Mutating a nanobody against a small peptidoglycan-associated lipoprotein

The target is a small peptidoglycan-associated lipoprotein from Bacillales.

Target sequence: MKGLPLIIITALLFMTSSCNHKEVKKELKIDDSVKQLIFFTDNKQYEQEISYYDAIIELKRSYPDLIKNMKIITASESSHISNYNVENCPAMLLVYQDKVIVEIKGTVPKEKIIHPLADAMDEKD

Starting nanobody, numbered sequentially along the chain: QVQLVETGGGLVQPGGSLRLSCTASGFTDDIVAMTWYRQAPGKQRELVAVIYIFNDEINYTDSVRGRFTISRDNTKNMVYLQMNSLKPEDTAVYYCNVNKLSSWGQGTQVTVSS

The two are predicted to dock like this:
């Protein structure tokens, strides 16, 4: 009878340690003075991401700094980010001045990736 | 025209290691990514590892993370795959690709068998 309460206390302490690890989220640090592209990718679904690679090739020609500075975030990393995340991969976000100004979600043709990003990059603010 | 040549495959026992090499030649577009794929008999080709040239970020499929290492030679259009702790489920033909082109080399066979 006396040993059972101690086992319960030990189990609770173990569970608390696991929860702390999972609950910590970080803000993704972004330079607010530039338009920042973020690519959310999933290792399990790379074939669904071919159009995103094709878009990156074309965008690199017109917007080389945008692509050089692009942040790449895996699905598992996204769950630990508090300010810029997506429900599903593949996806891209274009962020400027703490706002998502373009959002591209899912498997779409490359033109549906390139055109919104190019329009936003050419927009004068 | 693009040519992809994979080498370094072979027969190895479980727990063994192999190093694959890939040479890409004849490529006229900018390279943004270099990849390894594999295809087991009766299955679809699946991504194994990718290295993004513009920032050197690397991704692996979960089943090989911690066992396989992708790397490249900056002075040549070459990519490598170091495969450690090989398992029977790693048995496949391994292919490299550049920017996910539709053109494929012949691949290199990796067989992990007791």
């Amino acid at each position: 009878m006396k040993g059972l309460p101690l086992i319960i206390i030990t189990a609770l302490l173990f569970m608390t340690s696991s929860c702390n690890h999972k609950e910590v989220k970080k803000e993704l640090k972004i330079d607010d003075s530039v338009k920042q592209l973020i690519f959310f990718t999933d290792n399990k679904q790379y074939e669904q991401e071919i159009s995103y690679y094709d878009a990156i090739i074309e965008l690199k020609r017109s917007y080389p700094d945008l692509i050089k500075n692009m942040k790449i975030i895996t699905a598992s990393e996204s769950s630990h980010i508090s300010n810029y995340n997506v429900e599903n991969c593949p996806a891209m976000l274009l962020v400027y001045q703490d706002k998502v100004i373009v959002e591209i979600k899912g498997t779409v043709p490359k033109e549906k990736i390139i055109h919104p990003l190019a329009d936003a990059m050419d927009e004068k603010d | 025209q693009v040519q992809l040549v994979e080498t370094g495959g072979g027969l190895v026992q479980p727990g063994g290691s192999l190093r694959l090499s890939c040479t890409a030649s004849g490529f006229t577009d900018d390279i943004v990514a270099m990849t390894w794929y594999r295809q087991a008999p009766g299955k679809q080709r699946e991504l194994v590892a990718v290295i993004y040239i513009f920032n050197d970020e690397i991704n692996y499929t979960d089943s090989v993370r911690g066992r396989f290492t992708i790397s490249r030679d900056n002075t040549k259009n070459m990519v490598y795959l170091q495969m450690n702790s090989l398992k029977p489920e790693d048995t496949a033909v391994y292919y490299c690709n550049v920017n996910k082109l539709s053109s494929w080399g012949q691949g290199t066979q990796v067989t992990v068998s007791s």

All structures and binding outcomes here are computer predictions, not measurements.

The first mutant has proline in place of Phe54 in the binder's CDR2, and its predicted recognition of the target is poorer. In the starting design, which remains the parent, the phenyl ring lies against target Ile67, Met70 and Ile72. The mutant has no reliable pose, but proline probably covers less of that greasy patch and may distort the loop.

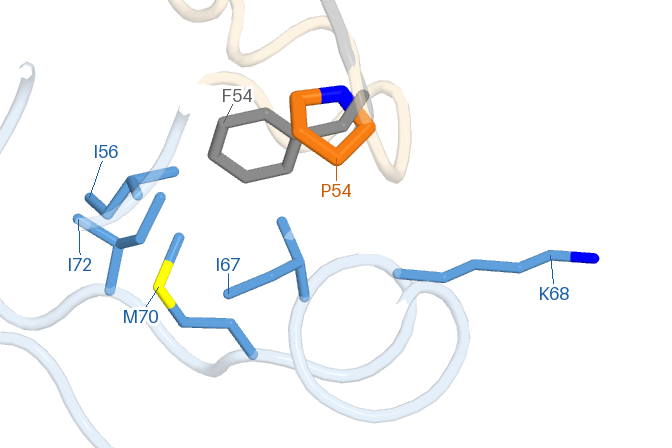
Proline (orange) in place of Phe54 (gray), with target Ile56, Ile67, Lys68, Met70 and Ile72 in blue. These views use one predicted model apiece and draw its polar contacts as dashes; the discussion ignores those that don't recur across predictions.

With serine in place of Asp30 in CDR1 and glycine in place of Phe54, the nanobody is predicted to bind less strongly than the parent. Asp30 has no stable contact to lose, whereas glycine deletes a ring that does touch the target. That makes glycine the likelier cause, although the mutations come together and the new pose is uncertain.

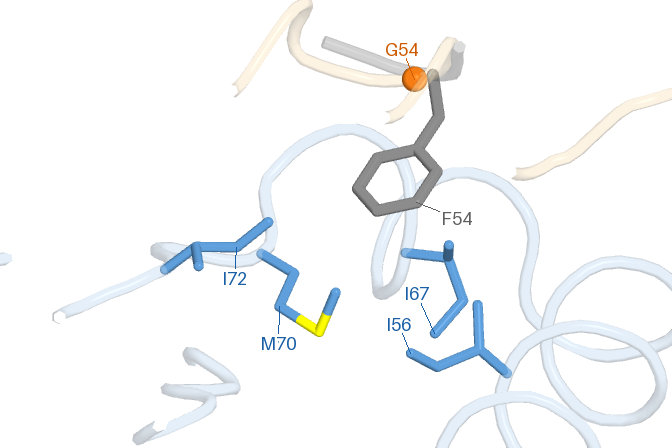
Glycine in place of Phe54, overlaid on the parent's pose near target Ile56, Ile67, Met70 and Ile72.

Relative to the parent, aspartate in place of Tyr52 in CDR2 weakens the modelled association. The tyrosine hydrogen-bonds to target Tyr53 and rests against both that ring and Ile72. No convincing pose emerges for the mutant; a short, charged side chain presumably suits this largely nonpolar spot badly.

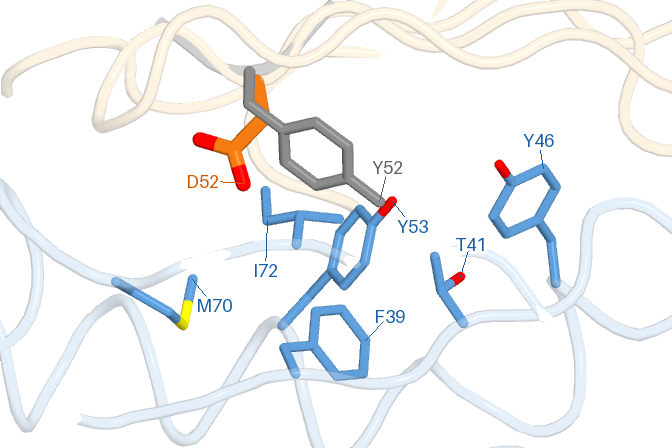
Aspartate in place of Tyr52, overlaid on the parent's pose near target Tyr53 and Ile72.

When the parent receives methionine in place of Phe54 and glycine in place of Asn99, predicted binding declines. Methionine is hydrophobic but lacks the flat, rigid ring, and glycine removes a CDR3 side chain that meets target Ile57. Either loss could matter, and the complex is too uncertain to interpret.

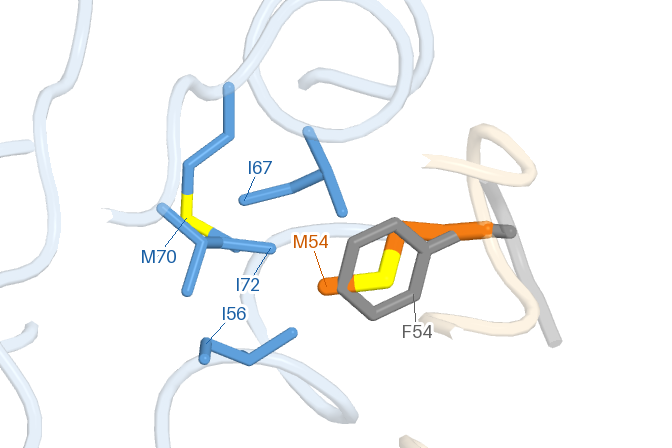
Methionine in place of Phe54, with target Ile56, Ile67, Met70 and Ile72.

In the mutant with serine in place of Glu57 and glycine in place of Lys100, computed recognition is better, so it becomes the parent. Glu57 lies against target Ile72, which serine only grazes. Lys100 hydrogen-bonds to the backbone of target Tyr46 and leans on Ile50 and Tyr53, while glycine just skims that helical surface.

Elsewhere, binder Asn55 gains a hydrogen bond to the backbone of target Lys68, and binder Tyr52 loses its bond to target Tyr53. Shedding two long, charged side chains may let the loops settle more comfortably, but neither mutation can be credited alone.

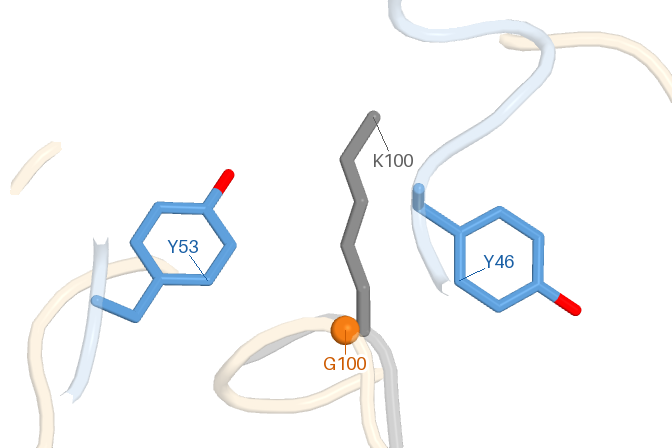
Glycine in place of Lys100 near target Tyr46 and Tyr53, with the earlier binder overlaid on the new pose.

A mutant with histidine in place of Asn55 is expected to bind less strongly than this new parent. Asparagine hydrogen-bonds to the target backbone at Lys68 and Met70. Histidine keeps only the Met70 bond and settles against target Ile72, while binder Phe54 loses its contact there. The compact amide seems to fit this stretch of backbone better.

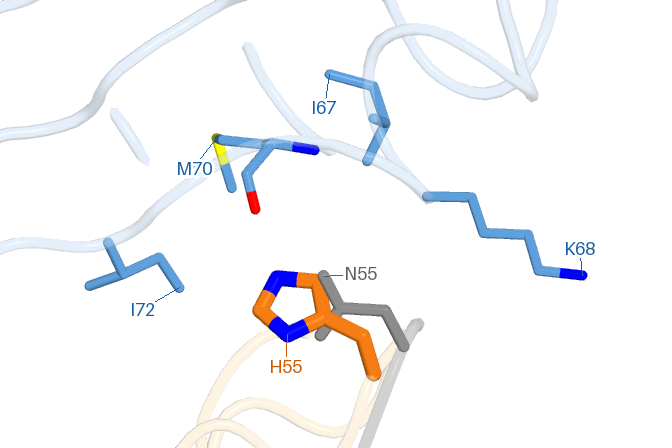
Histidine in place of Asn55, with target Lys68, Met70 and Ile72.

Threonine in place of Val50 in CDR2 leaves the predicted association about the same. Valine hardly reaches target Asn43, and the similarly sized threonine adds a hydrogen bond to it. However, binder Asn55 loses its bond to target Lys68, so the gain and loss may cancel. The parent keeps valine.

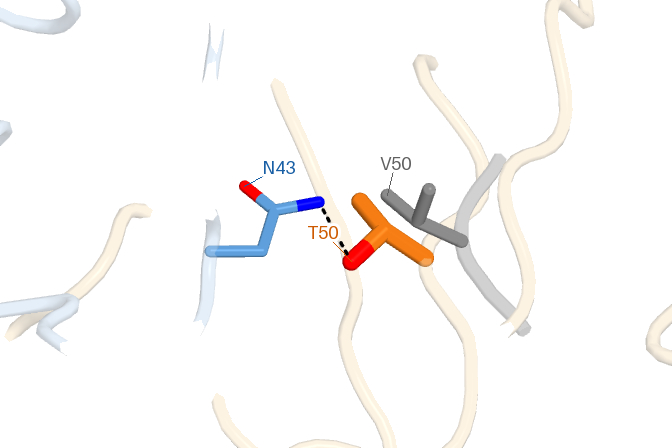
Threonine in place of Val50, beside target Asn43.

When threonine goes in place of Ile53 in the binder's CDR2, modelled binding improves, and the mutation is carried forward. Neither side chain makes a lasting contact with the target, so direct contacts do not explain the result. A salt bridge does appear between binder Asp30 and target Lys60, which suggests an indirect effect on how the loops sit.

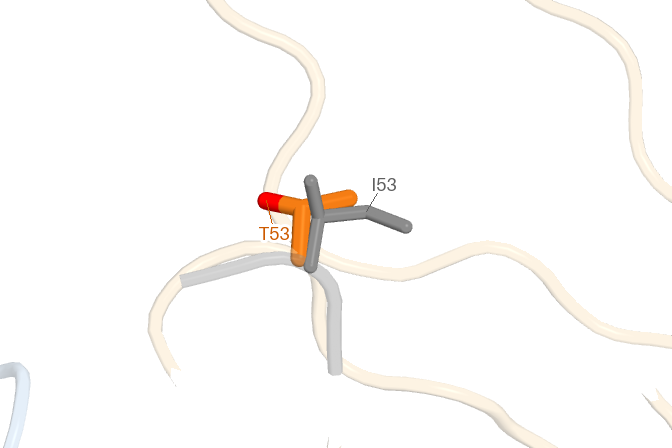
Threonine in place of Ile53, with no target residue close enough to draw.

With methionine in place of Asn99, predicted recognition is poorer. The asparagine only brushes target Ile50, Tyr53 and Ile57, whereas methionine presses against Asn43, Tyr46 and Tyr53 in a shifted pose. Binder Tyr52 and Phe54 find new contacts, but the Asp30 salt bridge breaks and binder Val32 leaves target Ile56 and Ile57. The longer side chain apparently gains its contacts at the expense of CDR1.

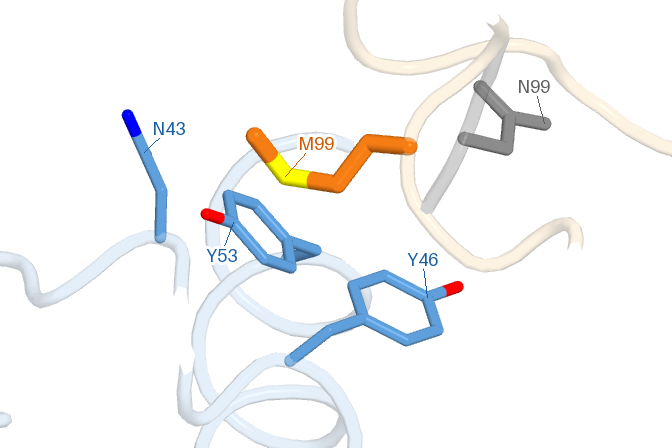
Methionine in place of Asn99 near target Asn43, Tyr46 and Tyr53, with the parent overlaid on the new pose.

The mutant combining isoleucine in place of Tyr52 with lysine in place of Asn59 is computed to bind far less strongly than the parent. Tyr52 and Asn59 sit on target strand residues Ile72 and Thr74, respectively, and the mutant cannot be placed with confidence. Losing the ring, adding a long cation, or both may spoil the fit along that strand.

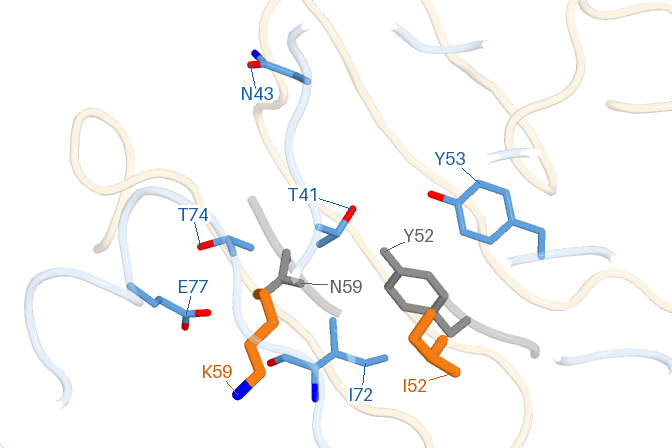
Isoleucine in place of Tyr52 and lysine in place of Asn59, with target Tyr53, Ile72, Thr74 and Glu77.

Compared with the parent, alanine in place of Phe54 greatly weakens the predicted association. The ring nestles among target Ile56, Ile67, Met70 and Ile72, while the methyl group makes only glancing contact with Ile67, Lys68 and Met70. A new hydrogen bond from binder Tyr52 to target Thr41 does not compensate. This points to Phe54 as a hydrophobic anchor.

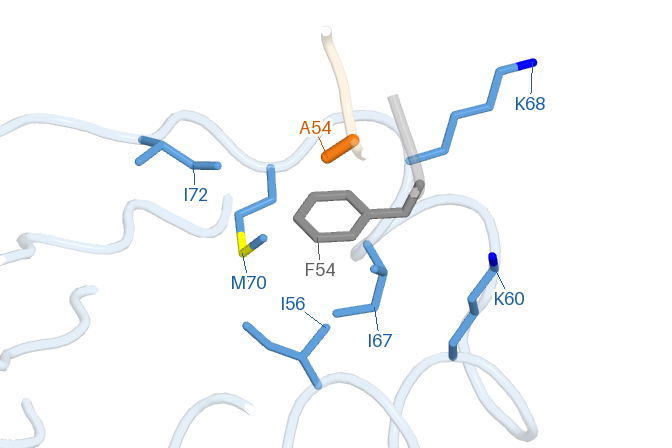
Alanine in place of Phe54, with target Ile56, Ile67, Met70 and Ile72.

When aspartate in place of Tyr52 and alanine in place of Phe54 are introduced together, computed binding declines sharply. Both rings that cover target Ile72 are gone, and no dependable pose remains. This agrees with the loss each mutation causes separately.

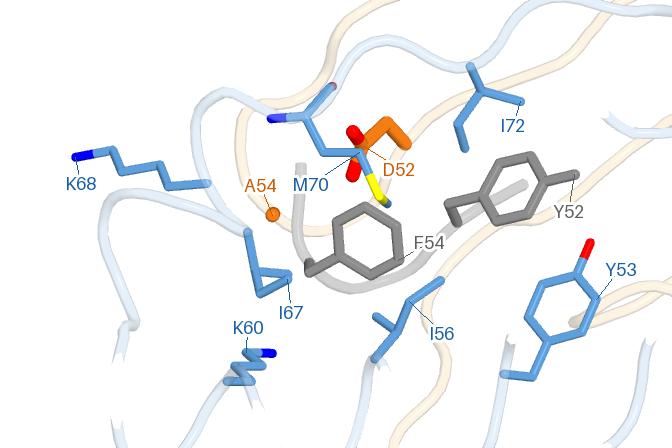
Aspartate in place of Tyr52 and alanine in place of Phe54, with target Tyr53, Ile67, Met70 and Ile72.

For leucine in place of Asn55 plus aspartate in place of Asn99, modelled recognition is far poorer. The nanobody adopts a different pose, with leucine against target Ile72 and aspartate in a salt bridge with target Lys60. Leucine's side chain cannot make the hydrogen bonds that Asn55 offers the target backbone. That is a plausible cost, though the new charge may contribute too.

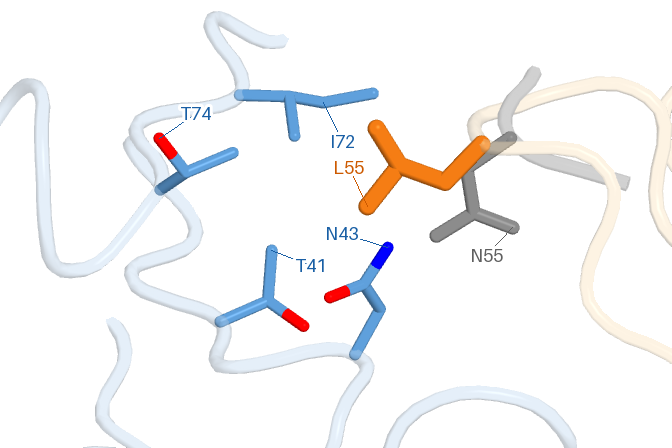
Leucine in place of Asn55 near target Ile72 and Thr74, with the parent overlaid on the new pose.

Carrying tryptophan in place of Ala33 and tyrosine in place of Val50, the nanobody is expected to bind less strongly than the parent. Ala33 touches target Tyr53, and tryptophan extends that contact to Phe39 and Ile72. The new tyrosine also meets target Ile72, rather than grazing Asn43 as valine does. The pose shifts, taking binder Val32 off target Tyr53 and Ile56, and binder Phe54 off target Met70. The added bulk seems to displace useful packing.

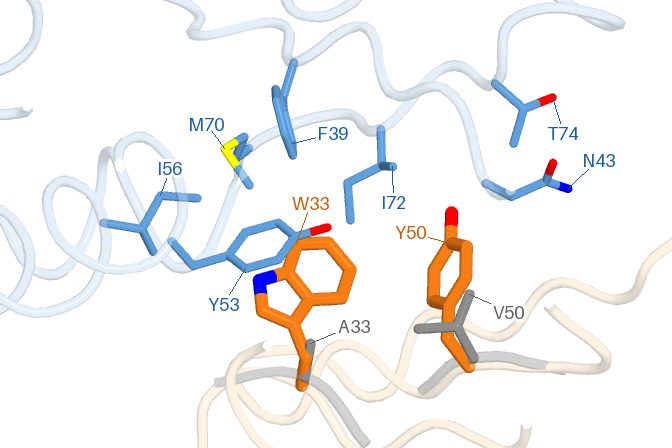
Tryptophan in place of Ala33 and tyrosine in place of Val50, with target Phe39, Asn43, Tyr53 and Ile72.

Leucine in place of Ser57 weakens the computed association relative to the parent. Serine scarcely meets target Ile72, while leucine lies against it, as the original glutamate does. The contacts do not explain the loss, though it fits a preference for a small residue here.

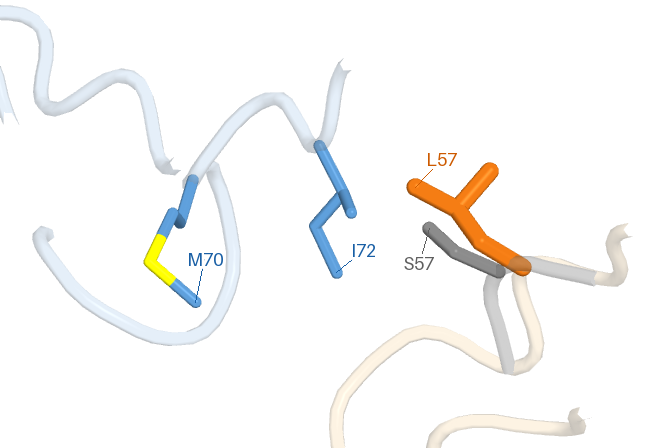
Leucine in place of Ser57, with target Met70 and Ile72.

When the parent takes valine in place of Ala33 and lysine in place of Tyr52, predicted binding falls steeply. The original residues contact target Tyr53 and Ile72, respectively, and the mutant has no trustworthy pose. Trading a ring for a charge beside Ile72 is probably costly, but crowding by valine cannot be excluded.

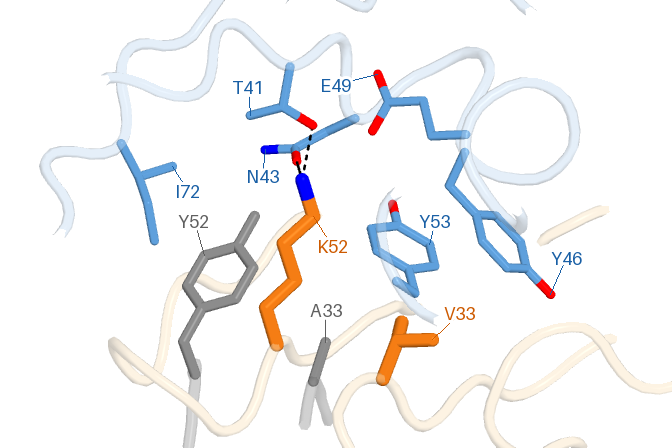
Valine in place of Ala33 and lysine in place of Tyr52, with target Tyr46, Tyr53 and Ile72.

With isoleucine alone in place of Tyr52, predicted recognition is far poorer. The tyrosine ring on target Ile72 is lost, and the binding mode is unresolved. This mutation therefore suffices for a large drop without lysine at binder position 59. Since isoleucine is hydrophobic too, the site appears to need tyrosine's shape, reach or hydroxyl group.

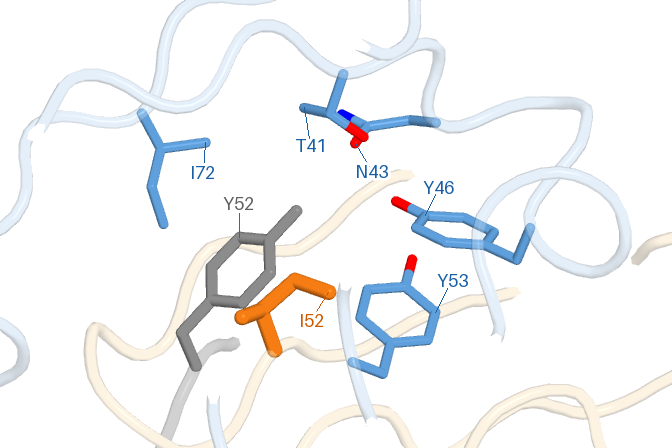
Isoleucine in place of Tyr52, with target Thr41, Tyr53 and Ile72.

The best design overall has threonine in place of Ile53, serine in place of Glu57 and glycine in place of Lys100. It is predicted to bind far better than the starting nanobody, with moderate confidence in the modelled interface.

Final sequence: QVQLVETGGGLVQPGGSLRLSCTASGFTDDIVAMTWYRQAPGKQRELVAVIYTFNDSINYTDSVRGRFTISRDNTKNMVYLQMNSLKPEDTAVYYCNVNGLSSWGQGTQVTVSS

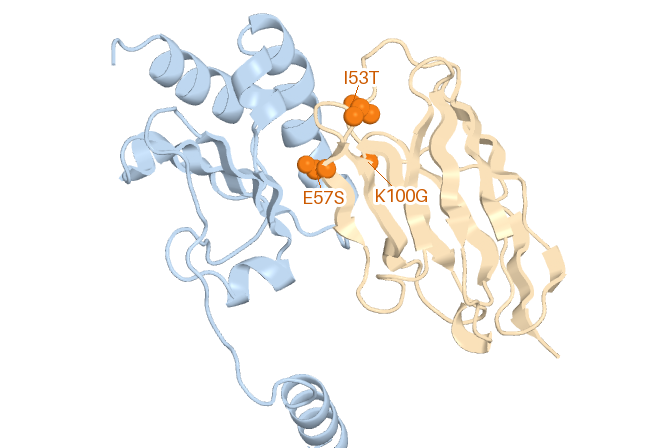
The final complex, with the target pale blue, the binder pale orange and the side chains that differ from the start as orange spheres.

For this target, the predictions favor an interface built around CDR2. Binder Phe54 supplies an aromatic ring for the patch formed by target Ile56, Ile67, Met70 and Ile72, and binder Tyr52 lays another against Ile72. Next to them, the small amide of Asn55 hydrogen-bonds to the target backbone at Lys68 and Met70.

Around that core, binder Val32 and Ala33 put small nonpolar groups against the target helix bearing Tyr53, and the acidic Asp30 pairs with target Lys60. Binder Asn59 meets target Thr74, while framework residues Tyr37, Leu47 and Trp104, none of them varied here, cover target Asn43 and Tyr46. The models also prefer threonine at binder position 53 and, as a pair, small uncharged residues at 57 and 100.

The predictions argue against replacing either CDR2 ring, giving up the Asn55 amide, or adding bulk at binder position 57, at 99, or at 33 and 50 together. Larger side chains there make contacts of their own, but often cost better ones elsewhere.